# Fitting an antibody Fv to a halobacterial output domain

The site posed a problem of mixed chemistry: nonpolar side chains on its helices lay beside loops bearing acids and amides. A binder had to cover the greasy surface without stranding those polar groups, which are costly to take out of water unless they find new partners. The target was a halobacterial output domain-containing protein from Halobacteria, possibly just one domain of it, and the binder was an antibody Fv.

Target sequence: MTFNRETGTYWAEFDGCALQPAVAVVYAVAEASQTDPLSLPPLQSVLDAEALNALVETNKNSQSQTDITVSFEYADHHVVLKEHGRIVITPPSAENR

Starting design: VH: EVQLAESGGGLVQPGGSLRLSCAASGFTLSSYHTHWVRQVTGNGLEWVSTISSYGGIYYSDSVKGRFTVSRENAKNALFLQINGLRAGDTAVYYCARDYTFLYTYIALWGRGTLVTVSS VL: DIQMTQSPSSLSASLGDRVTITCRASQTVIFPVNWYQQKPGKAPKLLIYGSSNLQIGVPSRFSGSGSGTDFTLTISSLQPEDFATYYCQQSRFGILLTFGQGTRLEIK

Predicted complex (target, then binder):
């Protein structure tokens, strides 16, 4: 996972065929925050993890050229899940209200 | 050679205590999730405890409050303090190494150390 | 919370038979399932990881499949050395582990 200083974001890629997207999101946020994934709030508290996995699987089988992205807040991070298993994480601001 | 070696098992009376040790060689123990897994003779495998690579400590409900897992990085060793022992704690205790990312699985096990709680 | 139930608890089969062992999760799981072989007096040996990936050094007659709640281990042609007990295992992030109760395979 790499950090982009110009945008203040973390970037990760996972193989969507080998790892469920919901699990990959939790791993990525845990790495960005340097904590055990089990210490984070459940992903189910902010979205349906099975629905997220199903949506990504459906997107892989589509002929559409539209870049489908999913974004949400999780564990005080802004998460964007893109095509081809790309995850972009914006960490919390120290002055966030 | 990449290895895990358990020791410290033995015969103990109910209510007694033992300290199990697991020495790691050929790799840095703290870079992995590490587990204690036990097995009653003729029965299945039961997870006991984990120290994560981040230092988080976790126990199964069956041992919570009685068992304490620890890691000494200078010794490259994992320990399990087992207190308040009962007949149901009689088992072979394995230490095990797990990976920390993507596919997690246990490809490295120790040989096990036997704990017998006499009645 | 997740329980892993294996079936059958034991079975006998002849050399060359195709053997299938199943593992059912108490609810849909999003984590992969691993399979282990254990012979008497020995530590478990990893066969399959990530539900379907063959561990290095494991014969190709072993295969794994499944998703959701139902997972299988298949031995395509049973050999004498396959007499053992088999365990499925699921783990949450490699930290909280759950094993099936085991399946004892006896060769006729």
């Amino acid at each position: 996972m790499t950090f982009n200083r110009e945008t203040g974001t973390y970037w990760a890629e996972f193989d969507g065929c080998a790892l469920q997207p919901a699990v990959a999101v939790v791993y990525a946020v845990a790495e960005a925050s340097q904590t055990d994934p089990l210490s984070l709030p459940p992903l189910q508290s902010v979205l349906d993890a099975e629905a997220l996995n199903a949506l990504v699987e459906t997107n892989k089988n589509s002929q559409s050229q539209t870049d489908i992205t999913v974004s949400f807040e999780y564990a005080d991070h802004h998460v964007v899940l893109k095509e081809h298993g790309r995850i972009v994480i914006t960490p919390p601001s120290a002055e966030n209200r | 050679e990449v290895q895990l070696a358990e020791s410290g098992g033995g015969l103990v009376q109910p209510g007694g205590s033992l300290r199990l040790s697991c020495a790691a060689s050929g790799f840095t123990l703290s870079s992995y999730h590490t587990h204690w897994v036990r097995q009653v003779t003729g029965n299945g495998l039961e997870w006991v405890s984990t120290i994560s690579s981040y230092g988080g400590i976790y126990y199964s409900d069956s041992v919570k409050g009685r068992f304490t897992v620890s890691r000494e990085n200078a010794k490259n060793a994992l320990f399990l303090q087992i207190n308040g022992l009962r007949a149901g704690d009689t088992a072979v205790y394995y230490c095990a190494r797990d990976y920390t990312f993507l596919y997690t699985y246990i490809a490295l096990w120790g040989r096990g150390t036997l704990v017998t709680v006499s009645s | 919370d997740i329980q892993m139930t294996q079936s059958p608890s034991s079975l006998s089969a002849s050399l060359g038979d195709r053997v299938t062992i199943t593992c059912r999760a108490s609810q849909t799981v999003i984590f992969p399932v691993n399979w282990y072989q254990q012979k008497p007096g020995k530590a478990p040996k990893l066969l399959i990881y990530g539900s379907s990936n063959l561990q290095i050094g494991v014969p190709s007659r072993f295969s794994g499949s499944g998703s959701g709640t139902d997972f299988t281990l298949t031995i395509s042609s049973l050999q004498p050395e396959d007499f053992a007990t088999y365990y499925c295992q699921q783990s949450r992030f490699g930290i909280l582990l759950t094993f099936g109760q085991g399946t004892r395979l006896e060769i006729k």

All structures here were computed, and every change in binding reflects how a model judged the predicted interface, with nothing measured. Residues are numbered sequentially along each chain, with H: for the heavy chain, L: for the light chain and no prefix for the target. Each mutant was made from, and compared with, the best design so far, called the parent.

## 1. H:F101D and H:L102V

Together, H:F101D and H:L102V appeared detrimental to predicted binding. In the parent, these CDR-H3 residues lay against the target, H:Phe101 on Tyr27 and H:Leu102 on Leu19. The mutant could not be placed on the target with confidence. Trading a ring for a carboxylate and shortening its neighbor probably removed nonpolar contact, although either replacement could have been responsible. The starting design remained the parent.

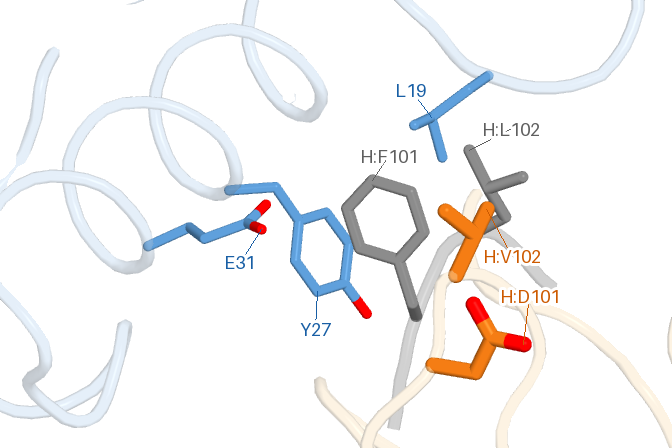
H:F101D and H:L102V are shown near Leu19, Tyr27 and Glu31, with old side chains gray, new ones orange and target residues blue, as in all the close-ups. Only one of the repeated predictions is pictured each time, with dashes for its possible hydrogen bonds; the description keeps to bonds found in a majority of the models.

## 2. H:Y54V and H:Y58W

When H:Y54V and H:Y58W were tried, binding dropped, per the model. In CDR-H2, H:Tyr54 had covered the loop of Gln34, Thr35 and Asp36, while H:Tyr58 had hydrogen-bonded to Asp36 and touched Leu38. No reliable complex emerged for the mutant. Valine has less reach than tyrosine and tryptophan lacks its hydroxyl, so both were plausible causes. Neither was kept.

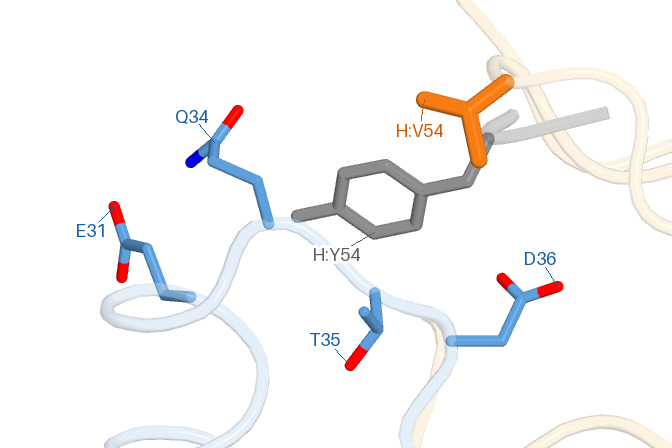
H:Y54V is shown beside Glu31, Gln34, Thr35 and Asp36, with the mutant laid onto the parent's pose.

## 3. L:I30S

The predicted grip of the L:I30S mutant on the target tightened. L:Ile30 in CDR-L1 had rested against Gln20 and Val23, whereas the serine only grazed them. Reduced contact does not by itself explain a gain, though a small polar residue may have been an easier neighbor for the Gln20 amide. This mutant became the parent.

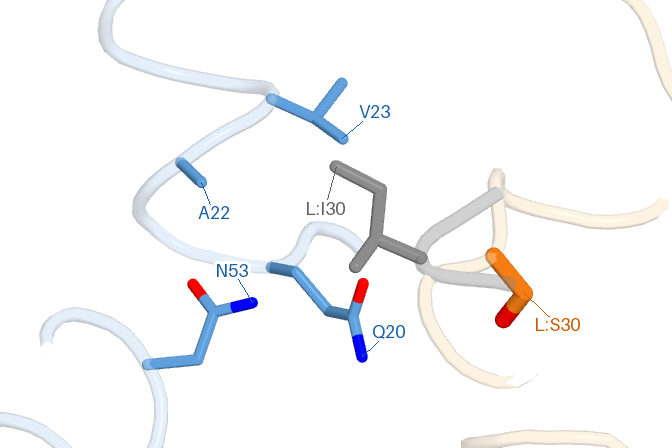
L:I30S is shown with Gln20, Ala22, Val23 and Asn53.

## 4. L:F93I

Here L:F93I sharply lowered predicted binding. L:Phe93 in CDR-L3 had spanned a largely nonpolar patch formed by Val23, Val26, Tyr27, Pro37 and Leu38. With isoleucine, the model found no convincing arrangement of the complex. Isoleucine is also hydrophobic, so the patch seemed to need the breadth and flat face of a ring. The phenylalanine stayed.

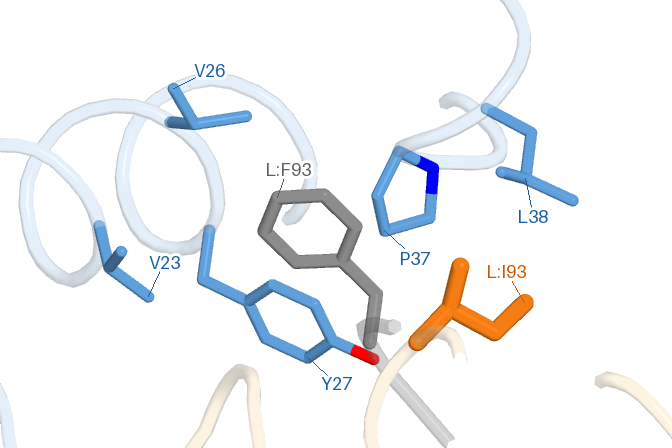
L:F93I is shown among Val23, Val26, Tyr27, Pro37 and Leu38.

## 5. H:G56D

With H:G56D in place, predicted binding fell steeply. H:Gly56 in CDR-H2 had only brushed Asp36, and the mutant's position on the target was uncertain. The likeliest explanation was repulsion between the new carboxylate and that of Asp36. The replacement was dropped.

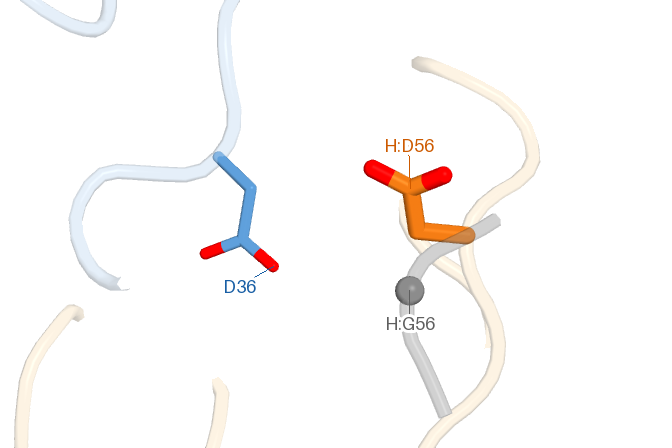
H:G56D is shown next to Asp36.

## 6. H:L102F and L:F93W

The mutant combining H:L102F and L:F93W showed better predicted binding. In this parent, H:Leu102 had leaned on Tyr27. The phenylalanine kept that contact and also reached Ala12, Glu13, Phe14, Leu19 and Ala24, bridging strand, loop and helix. L:Trp93 covered the same patch as the phenylalanine it replaced. Elsewhere, H:Tyr103 gained a hydrogen bond to the Asp15 backbone, and L:Ile95 lost contact with Pro37.

Larger rings plausibly filled these nonpolar surfaces more completely. The contacts changed most at H:102, but neither replacement was tested alone, so the credit could not be divided. Both passed into the new parent.

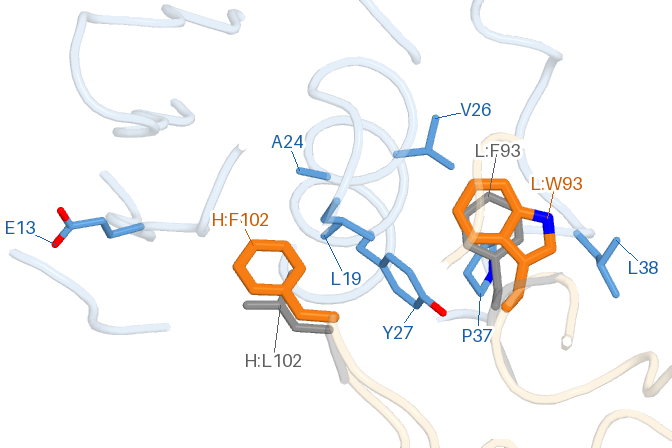
L:F93W and H:L102F are shown with Glu13, Leu19, Ala24, Val26, Tyr27, Pro37 and Leu38.

## 7. L:I95W

L:I95W appeared highly detrimental to predicted binding. L:Ile95 in CDR-L3 had sat against Asp36 and Leu38, and the tryptophan mutant yielded no dependable binding geometry. An indole was probably too bulky for this spot, close to where CDR-H2 also met Asp36. The parent was unchanged.

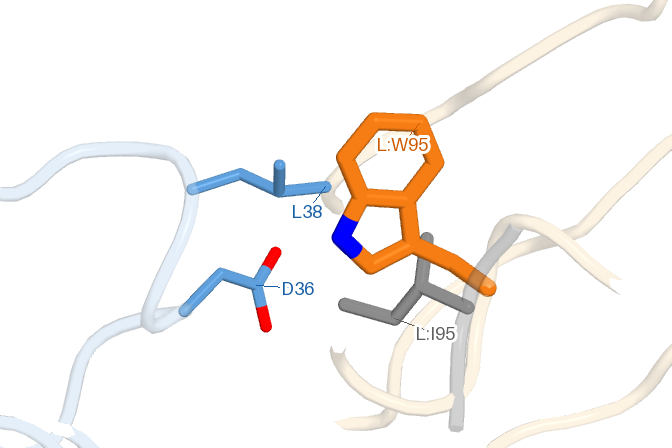
L:I95W is shown near Asp36 and Leu38, with the mutant superimposed on the parent's pose.

## 8. H:S52I

When H:S52I was tried, binding dropped heavily, per the model. H:Ser52 in CDR-H2 had formed a hydrogen bond with Asp36, and without it the Fv was not confidently docked. Isoleucine cannot donate that bond and would put branched hydrocarbon beside a charge, which likely explained the loss. The serine was retained.

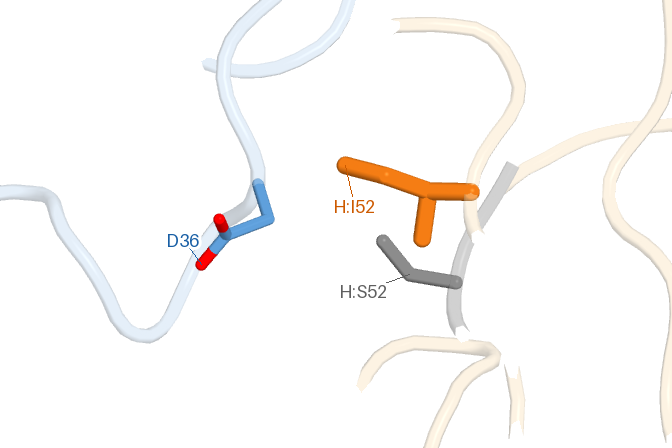
H:S52I is shown next to Asp36.

## 9. L:P32T and L:I95P

With L:P32T and L:I95P, the predicted grip on the target loosened greatly. L:Pro32 in CDR-L1 had touched Leu19, and L:Ile95 had touched Asp36 and Leu38. The model could not settle on a complex for the mutant. Proline restricts the backbone, so removing one and introducing another may have reshaped both loops as well as their nonpolar contacts. The effects could not be separated, and both replacements were discarded.

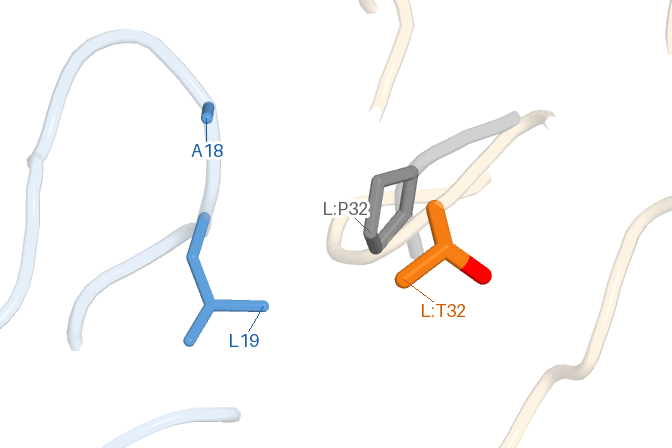
L:P32T is shown near Ala18 and Leu19, with the mutant laid onto the parent's pose.

## 10. H:Y54V and H:G56Y

Here H:Y54V and H:G56Y lowered predicted binding by a wide margin. H:Tyr54 had lain along Gln34, Thr35 and Asp36, with H:Gly56 at the fringe of Asp36. The mutant had no trustworthy placement. Valine may have uncovered the target loop, or the new tyrosine may have crowded it. H:Y54V had now featured in two losing pairs, but never alone. The parent stood.

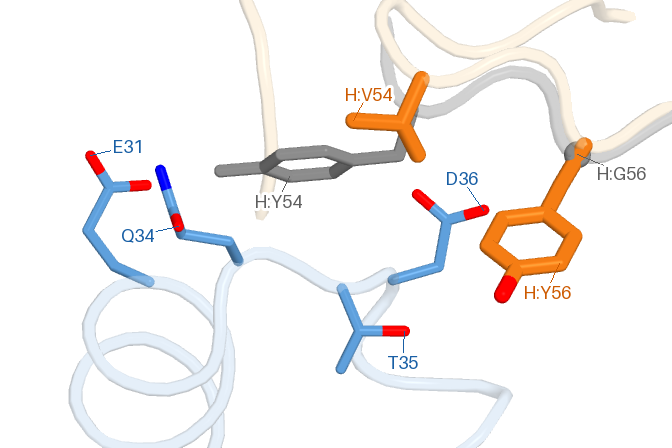
H:Y54V and H:G56Y are shown with Glu31, Gln34, Thr35 and Asp36, with the mutant overlaid on the parent's pose.

## 11. H:Y54K

With H:Y54K in place, predicted binding fell markedly. The tyrosine's contacts with Gln34, Thr35 and Asp36 gave way to an uncertain complex. Lysine might seem a natural partner for an acidic loop, but its flexible chain offers no flat face. Read alongside the valine mutants, this suggested that the ring's fit mattered more than charge. The tyrosine remained.

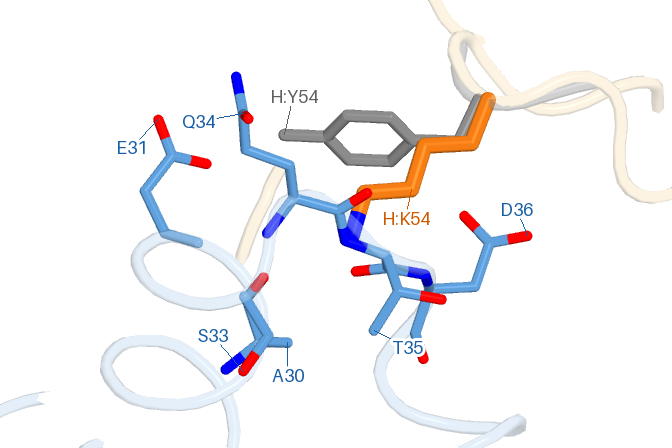
H:Y54K is shown near Glu31, Gln34, Thr35 and Asp36, with the mutant laid onto the parent's pose.

## 12. L:W93V and L:L96M

The mutant carrying L:W93V and L:L96M showed far poorer predicted binding. L:Trp93 had covered Val23, Val26, Tyr27, Pro37 and Leu38, and L:Leu96, also in CDR-L3, had met Leu38. No clear binding mode was found. Valine at L:93 was the stronger suspect, given the earlier result with isoleucine, although methionine may have contributed. Neither replacement was carried forward.

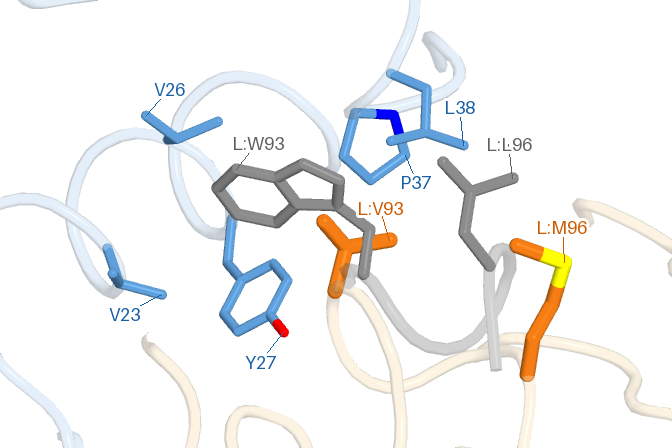
L:W93V and L:L96M are shown among Val23, Val26, Tyr27, Pro37 and Leu38.

## 13. H:G56N and L:I95L

Together, H:G56N and L:I95L appeared beneficial to predicted binding. Where glycine had hardly reached Asp36, H:Asn56 formed a hydrogen bond with it. L:Leu95 kept the isoleucine's contacts with Asp36 and Leu38. Meanwhile, L:Ser30 gained a hydrogen bond to Gln20, and H:Tyr54 lost its contact with Asp36.

Asparagine is about the size of the aspartate tried earlier at H:56, but its neutral amide can donate a hydrogen bond to a carboxylate. That offered a reasonable explanation, though the differently branched leucine might also have helped. This mutant became the parent, with both replacements.

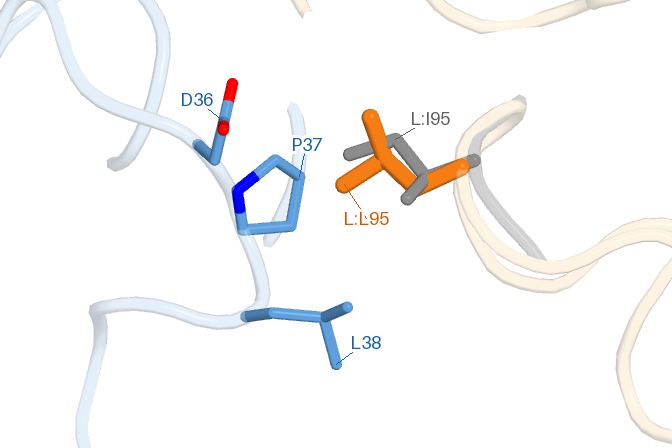
L:I95L is shown with Asp36, Pro37 and Leu38.

## 14. H:S52F and L:L95F

When H:S52F and L:L95F were tried, binding dropped sharply, per the model. H:Ser52 had hydrogen-bonded to Asp36, and L:Leu95 had contacted Asp36 and Leu38. The mutant's docking was unreliable. Each replacement echoed an earlier loss, one removing the serine hydroxyl and the other putting a ring at L:95, so crowding around Asp36 seemed likely. Both were set aside.

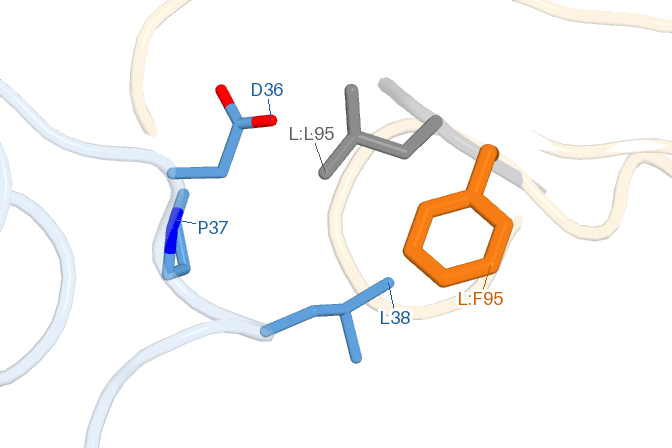
L:L95F is shown near Asp36, Pro37 and Leu38, with the mutant superimposed on the parent's pose.

## 15. H:D98I and H:T104F

With H:D98I and H:T104F, both in CDR-H3, the predicted grip loosened. H:98 made no consistent target contact as either residue. H:Phe104 settled against Tyr27, which the threonine had only skimmed. H:Asn56 added close contact with Asp36, and H:Phe102 with Glu13 and Cys17. However, H:Tyr103 lost its hydrogen bond to the Asp15 backbone and its contacts with Ala18 and Leu19.

Either replacement may have shifted the loop, and the new contacts apparently did not make up for displacing H:Tyr103. The parent was kept.

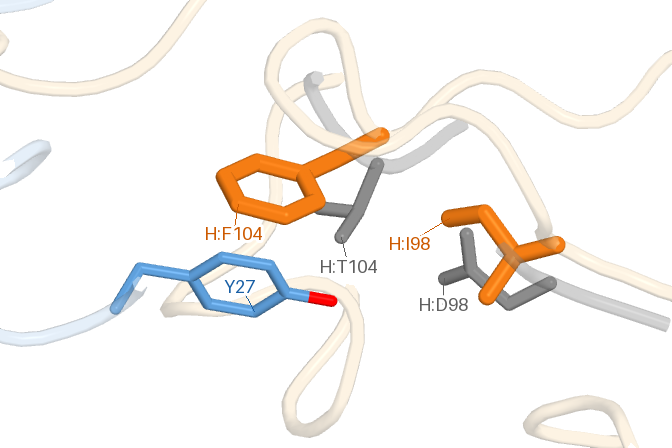
H:T104F and H:D98I are shown with Tyr27.

## 16. H:Y58Q and H:F102K

Here H:Y58Q and H:F102K greatly lowered predicted binding. H:Tyr58 had hydrogen-bonded to Asp36 and touched Leu38, while H:Phe102 had nestled among Ala12, Phe14, Leu19, Ala24 and Tyr27. The model could not position the mutant confidently. Glutamine may have lacked the tyrosine's reach, and lysine would bring charge into mostly nonpolar surroundings. Either could have accounted for the loss, and neither was adopted.

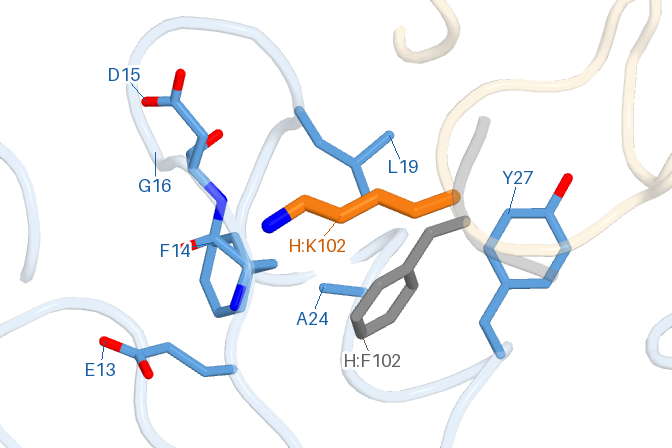
H:F102K is shown near Phe14, Leu19, Ala24 and Tyr27, with the mutant laid onto the parent's pose.

## The resulting design

The best design was mutant 13, which carried H:G56N, H:L102F, L:I30S, L:F93W and L:I95L. Its predicted binding was far better than that of the starting design, although confidence in the modelled interface was only moderate.

Final design: VH: EVQLAESGGGLVQPGGSLRLSCAASGFTLSSYHTHWVRQVTGNGLEWVSTISSYGNIYYSDSVKGRFTVSRENAKNALFLQINGLRAGDTAVYYCARDYTFFYTYIALWGRGTLVTVSS VL: DIQMTQSPSSLSASLGDRVTITCRASQTVSFPVNWYQQKPGKAPKLLIYGSSNLQIGVPSRFSGSGSGTDFTLTISSLQPEDFATYYCQQSRWGLLLTFGQGTRLEIK

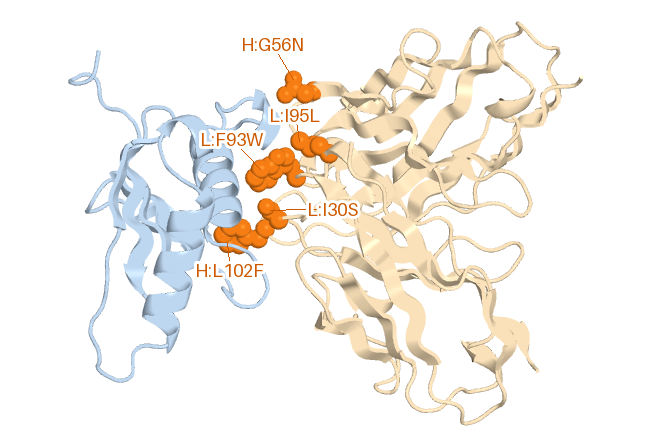
The whole final complex is shown with the target pale blue, the binder pale orange and the side chains that differ from the start as orange spheres.

## What this target wants from a binder

The predictions favored aromatic residues over the nonpolar surface around Tyr27. L:Trp93 covered the patch from Val23 to Leu38, H:Phe102 reached toward Phe14 and Leu19, and H:Phe101 met Met1, Tyr27, Ala28 and Glu31. At the edges, L:Phe31 touched Val23, H:Tyr54 lay along Gln34 and Thr35, and H:Tyr103 bonded to the Asp15 backbone while covering Ala18 and Leu19.

Around Asp36, they favored neutral hydrogen-bond donors: H:Ser52, H:Asn56 and H:Tyr58. Medium-sized aliphatic residues at L:95 and L:96 suited neighboring Leu38, and a small polar serine at L:30 suited Gln20.

The clearest things to avoid, each tested alone, were isoleucine in place of the ring at L:93 or the hydroxyl at H:52, an acid at H:56, lysine at H:54 and tryptophan at L:95. Paired replacements also cautioned, less directly, against charge at H:101 or H:102 and against disturbing H:Tyr103. Overall, the predictions favored broad rings on the nonpolar patches and well-fitted, uncharged donors around Asp36.